The target is an addiction module toxin from Campylobacterales.

Target sequence: MDSPKYELETSSRFEKQYKKLSQAQKLQAKSLINRLLYDLPLEPKHKDHKLIGNYSGYRECHIMPDLLLVYKKDKEALLLSCIRIGSHSELFKK

Starting nanobody, numbered sequentially rather than by an antibody scheme: QVQLVESGGGLVQPGGSLRLSCAASGFTFSNYFMTWVRQAPGKGPEWIADISGSLTIIRDDSTKGRFTISRDNAKNTLYLQMTSLKPEDTALYYCTAREDTDNIKGQGFAYRGPGTQVTVSS

Here is the predicted structure of the unmutated complex.
Amino acid sequence: MDSPKYELETSSRFEKQYKKLSQAQKLQAKSLINRLLYDLPLEPKHKDHKLIGNYSGYRECHIMPDLLLVYKKDKEALLLSCIRIGSHSELFKK
Amino acid sequence: QVQLVESGGGLVQPGGSLRLSCAASGFTFSNYFMTWVRQAPGKGPEWIADISGSLTIIRDDSTKGRFTISRDNAKNTLYLQMTSLKPEDTALYYCTAREDTDNIKGQGFAYRGPGTQVTVSS
């Protein structure tokens, strides 16, 4: 039985944010994260791109128009690290 | 022991239809969201669709309108109804299973079947 290319790793903040999502949002997140675990390409609508500044080394994509995922693929360790999930205002406000 | 076994593939002419099945055992089927994926020779895998244990379909791909995902939780079986098949649909089709829980870190190991070959040719 084949495993996904990456193993999932999550931060405590990601887990807290994920639990607050609606069921529809959780299912969309699982679908996109599973695509990342199998190293499948994302679609143009996901607006996947590198982050700078405090999130240098991480990427951001849109699971839904206002549901963002901050993640990193470690190709050497084969880890997908998901560190933040939520709306734009929730992720980038202090 | 977890098992996923796909069936229903074969050779079909362009414009034809096939219904793929994925028979599941060794886990509580209704607790898992299920996925169809395909992979053509020399290409990366392509996501087709997901369906949750509560029958919510989650996905967005180029095969909308031609492919319909469904499941029968009483029979532990996932389905993919394929219509208007084209030569570019030629691929190995396989299903995956991942636990459908609120705790994403606590999700179990994702399971994948060996696949069934679909060949669309004149």

All structures here, and all verdicts on whether a mutation helps binding, are computed rather than measured.

Trial 1 makes I58F in the binder's CDR2, where the isoleucine rests against target L27, Q28 and S31. In this model, I58F appears to leave the binder no better or worse at binding the target. The ring keeps L27 and Q28 but loses S31, while binder V37 and T96 pick up target L40 and Y38, respectively. These changes may offset each other, and the starting design remains the reference.

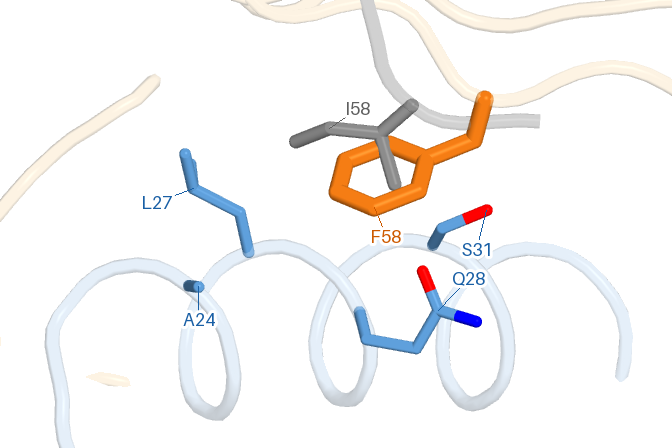
I58F beside target A24, L27, Q28 and S31, with the old side chain gray, the new one orange and target residues blue. Each close-up shows one of several predicted models, with close polar atoms joined by dashes; a bond that most other predictions lack is treated as absent in the text.

Trial 2 combines S52F and T56I, at two small CDR2 residues that both touch target L27. With this pair applied, predicted binding is greatly reduced. The binder can no longer be placed reliably on the target. Added bulk around L27 is a plausible cause, though neither mutation can be blamed separately.

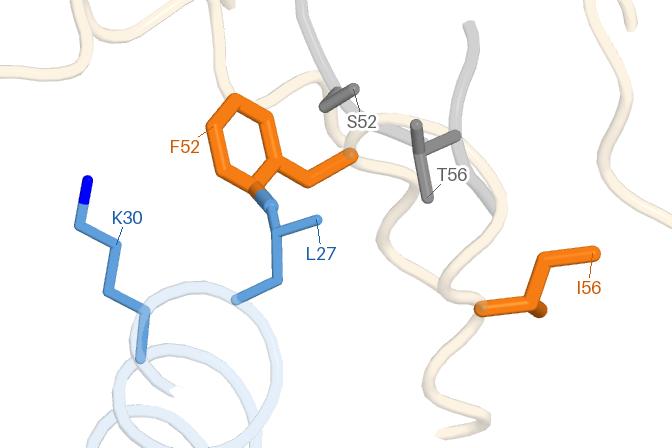
S52F and T56I with target L27 and K30.

Trial 3 makes F33I in CDR1, where the phenylalanine has no consistent contact with the target. With F33I in place, modelled binding is much stronger than for the reference. The isoleucine meets target L27, and binder Q107 now lies against target K30. A smaller, branched hydrocarbon probably fits beside the leucine where the ring does not. This design becomes the reference.

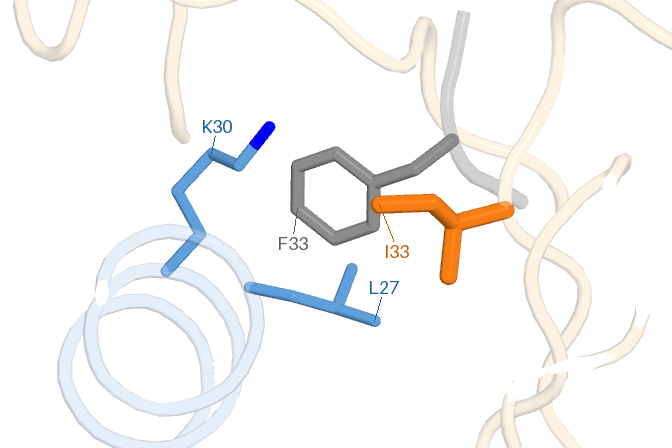
F33I with target L27 and K30.

Trial 4 makes Q107Y in CDR3, replacing the glutamine that leans on target K30. In this model, Q107Y appears to leave the binder worse at binding the target. The tyrosine touches K30 and N34 and hydrogen-bonds to the K30 backbone. Other contacts form too, but binder I104 loses target I33, so accommodating the ring may cost useful hydrophobic packing.

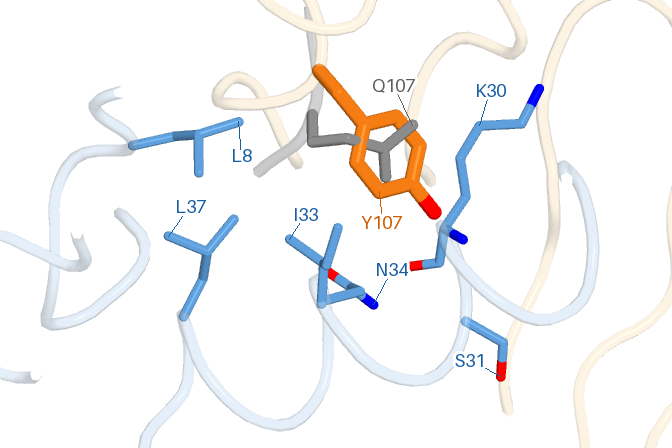
Q107Y among target L8, K30, S31, I33, N34 and L37.

Trial 5 pairs T56S and R59K in CDR2. The threonine sits against target L27, and the arginine only grazes target E43 and K45. With both applied, binding is predicted to be enhanced. S56 now just brushes L27, and K59 is as peripheral as the arginine, so the contacts explain neither the gain nor which mutation supplies it. Both join the reference.

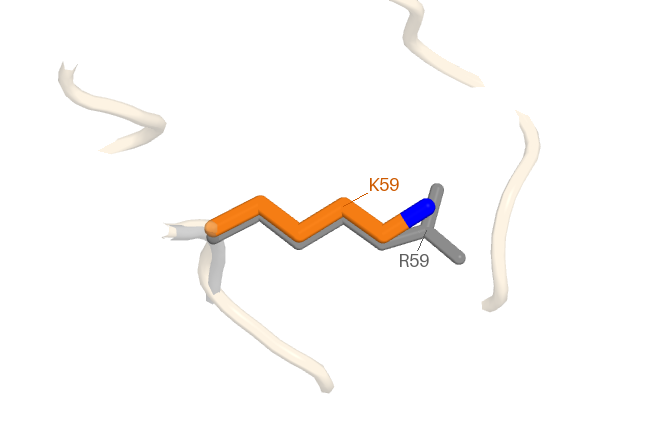
R59K, with no target residue near enough to draw.

Trial 6 makes R98L in CDR3, where the arginine lies against target N34. With R98L in place, computed binding is much weaker than for the reference. The leucine touches target K30 and N34, but binder D60 and D61 lose their contacts with target E43. A purely nonpolar side chain may be a poor match for these polar neighbours.

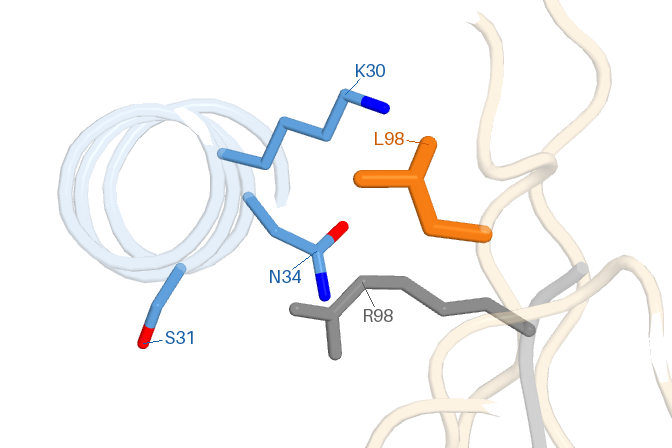
R98L with target K30, S31 and N34.

Trial 7 combines I58N and R98F, replacing residues that touch target L27 and Q28, and target N34, respectively. In this model, the pair appears to leave the binder far worse at binding the target. No dependable complex emerges. Losing the arginine may hurt as in trial 6, but the polar substitution at 58 could also contribute.

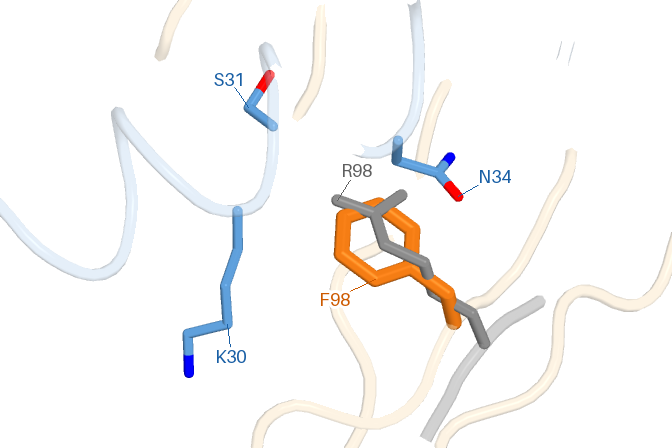
R98F with target K30, S31 and N34.

Trial 8 makes S52R, at the serine adjoining target L27. With S52R applied, binding is expected to be sharply reduced. The binder again lacks a well-defined placement. Together with trial 2, this suggests that position 52 has little room for a large side chain, whether aromatic or charged.

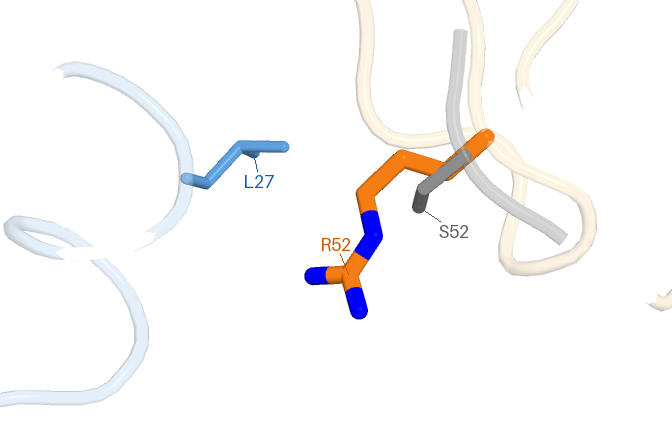
S52R beside target L27.

Trial 9 makes Q107G, removing the side chain that rests on target K30. With Q107G in place, predicted binding is weaker than for the reference. Glycine makes no lasting contact, and although binder I104 reaches K30, backbone hydrogen bonds from binder G108 to target Y38 and binder A110 to target D2 disappear. The extra flexibility may loosen this stretch of CDR3.

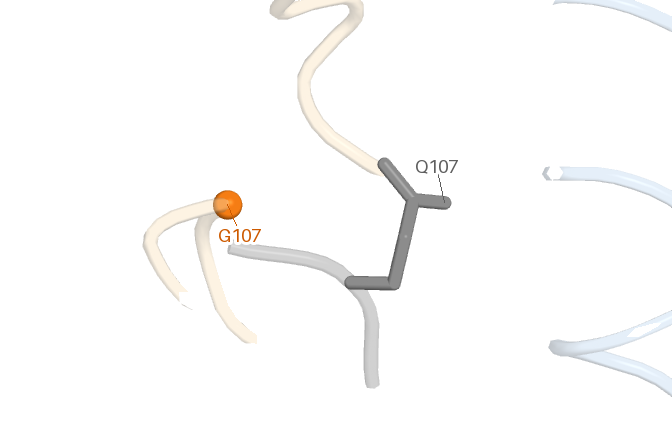
Q107G, with the old binder overlaid on the new pose and no target residue near enough to draw.

Trial 10 makes D50H in CDR2, where the aspartate hydrogen-bonds to target S31. In this model, D50H appears to leave the binder much worse at binding the target. Histidine keeps that bond, and binder W47 gains target N34, Y38 and L40, while binder D60 loses target E43. The contacts do not account for so large a drop; the aspartate's compactness or charge may matter.

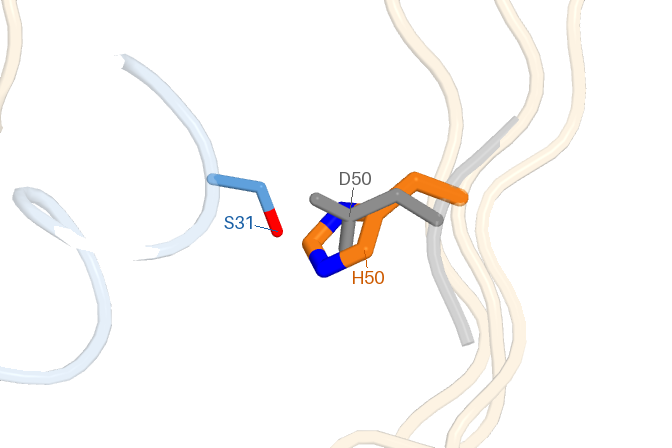
D50H beside target S31.

Trial 11 makes I58F on the current reference, whose isoleucine touches target L27 and Q28. With I58F applied, modelled binding is greatly enhanced. The ring now spans target Q28, S31, L32, R35 and H46, and binder W47 gains target N34, Y38 and L40, though binder P45 and D60 lose packing. A flat aromatic face plausibly suits the leucine, arginine and histidine around it. Since the same mutation is neutral in trial 1, one or more of F33I, T56S and R59K probably lets it reach this patch. I58F is carried into the reference.

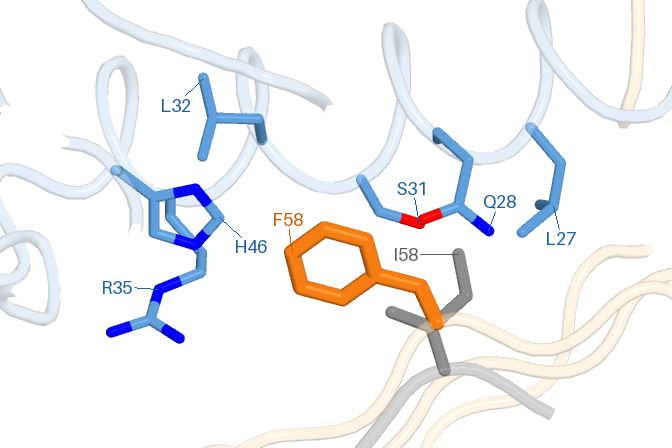
I58F among target L27, Q28, S31, L32, R35 and H46.

Trial 12 makes F58L, replacing the ring that covers target Q28, S31, L32, R35 and H46. With F58L in place, computed binding is far weaker than for the reference. Leucine reaches only L27 and Q28, like the earlier isoleucine, and binder I57 loses its backbone hydrogen bond to Q28. Hydrophobicity alone seems insufficient without the ring's reach and shape.

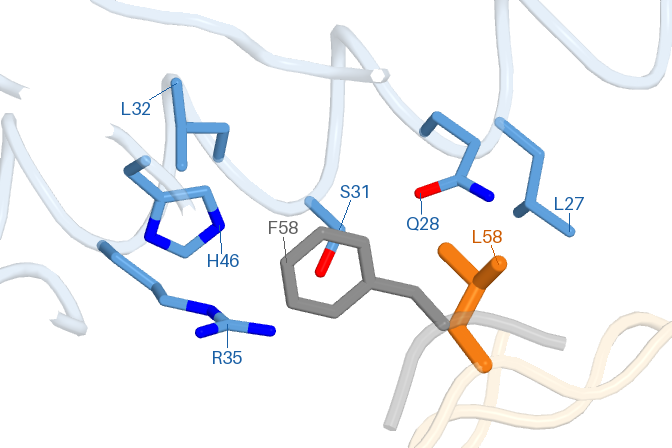
F58L among target L27, Q28, S31, L32, R35 and H46.

Trial 13 makes R98Q, at the arginine alongside target N34. In this model, R98Q appears to leave the binder worse at binding the target. Glutamine hydrogen-bonds to N34, but binder A110 and Y111 let go of target D2 and M1. The penalty is milder than for leucine on the earlier reference, suggesting that polarity replaces part of what arginine offers, while length or charge still counts.

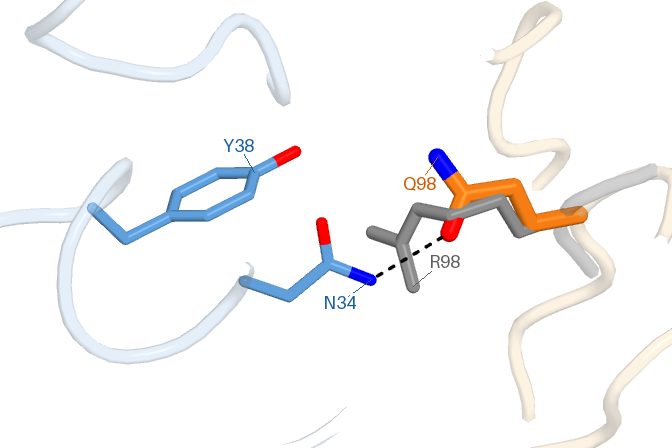
R98Q with target N34 and Y38.

Trial 14 makes T101R in CDR3, where the threonine has a backbone hydrogen bond to target K30. With T101R applied, predicted binding is maintained. That bond survives, probably because it does not depend on the side chain. Binder Q107 loses its bond to target N34 and binder R112 its packing against target D2, at little apparent cost. The reference keeps threonine.

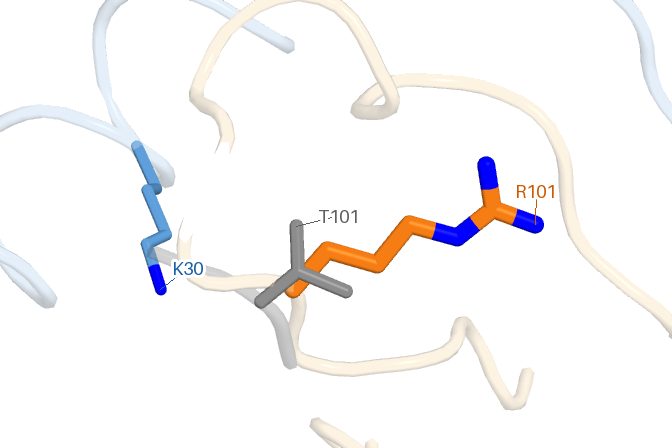
T101R beside target K30.

Trial 15 combines I33L in CDR1 and Y111N in CDR3, whose original residues touch target L27 and M1, respectively. With both in place, modelled binding is much weaker than for the reference. L33 still meets L27, whereas N111 has no persistent partner. Losing the ring against the methionine is a likely cost, although the altered branching at 33 may share responsibility.

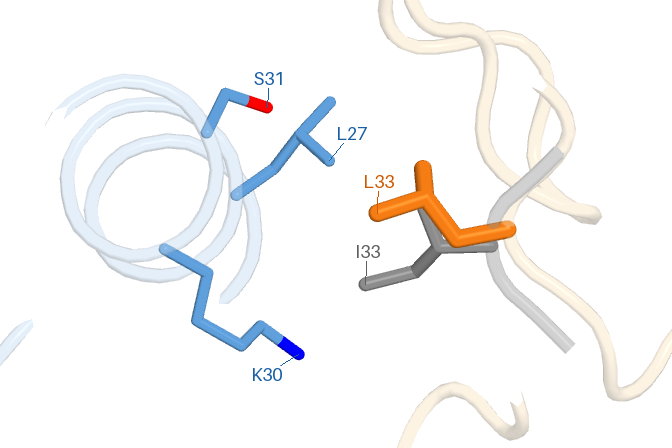
I33L with target L27, K30 and S31.

Trial 16 combines I33V and G108P. The isoleucine contacts target L27, and the CDR3 glycine makes backbone hydrogen bonds to target N34 and Y38. In this model, the pair appears to leave the binder far worse at binding the target. Valine retains L27, while proline trades those bonds for packing against target P4 and Y38. Target K30 loses its salt bridge with binder D100 and its bond with binder T101. Proline's rigid backbone may reshape the loop, but its effect is not isolated.

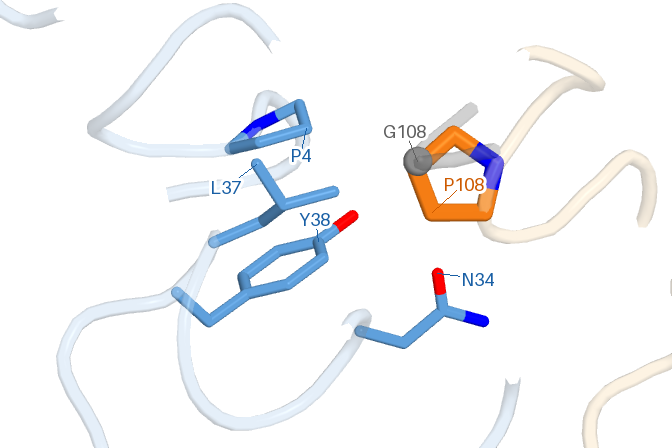
G108P with target P4, N34, L37 and Y38.

Trial 17 makes D50I, replacing the aspartate bonded to target S31. With D50I applied, binding is expected to be severely reduced. The prediction settles on no trustworthy arrangement. Isoleucine's side chain cannot hydrogen-bond, and since histidine also fares badly despite keeping the bond, a small acidic residue seems preferred.

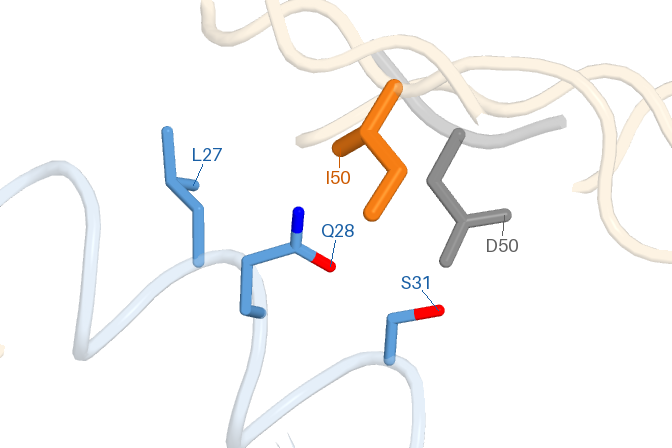
D50I with target L27, Q28 and S31.

Trial 18 makes G108F, at the glycine whose backbone bonds to target N34 and Y38. With G108F in place, computed binding is about the same as for the reference. Those bonds give way to contact with target L8, which binder K105 also reaches, while binder Q107 loses its bond to N34. New packing may compensate for the lost polar contacts. The reference keeps glycine.

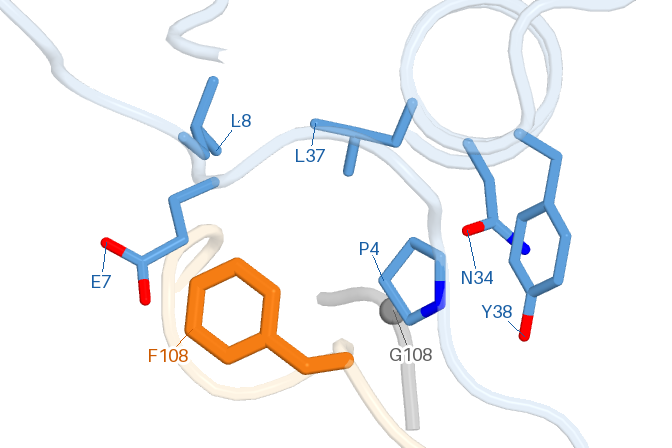
G108F among target P4, E7, L8, N34, L37 and Y38.

The best design comes from trial 11, carries F33I, T56S, I58F and R59K, and is predicted to bind far better than the starting nanobody.

Final sequence: QVQLVESGGGLVQPGGSLRLSCAASGFTFSNYIMTWVRQAPGKGPEWIADISGSLSIFKDDSTKGRFTISRDNAKNTLYLQMTSLKPEDTALYYCTAREDTDNIKGQGFAYRGPGTQVTVSS

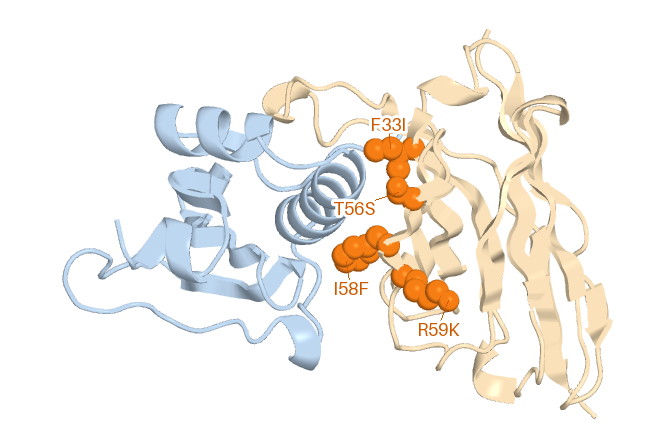
The final complex, with the target pale blue, the binder pale orange and side chains that differ from the start as orange spheres.

The predictions favor a binder that fits closely along the target helix running from L27 to Y38. The largest gains come from isoleucine at binder position 33, against target L27, and then phenylalanine at 58, against target L32, R35 and H46; the ring's benefit appears only with I33, S56 and K59 already present. Nearby, binder W47 covers target N34, R35, Y38 and L40. The predictions also favor a small residue at 52, aspartate at 50 for target S31, arginine at 98 for target N34, and glutamine at 107 for target K30 and N34. Modelled salt bridges link binder D60, D61, D100 and R112 to target R35, K45, K30 and D2, respectively, though no trial mutates these binder residues.

The changes to avoid, on this evidence, are bulk at 52, histidine or isoleucine at 50, an aliphatic residue in place of the ring at 58, uncharged residues at 98, and glycine or tyrosine at 107. Proline at 108 and loss of the tyrosine at 111 are suspect, but each appears only alongside a mutation at 33. Arginine at 101 and phenylalanine at 108 are tolerated without a predicted gain.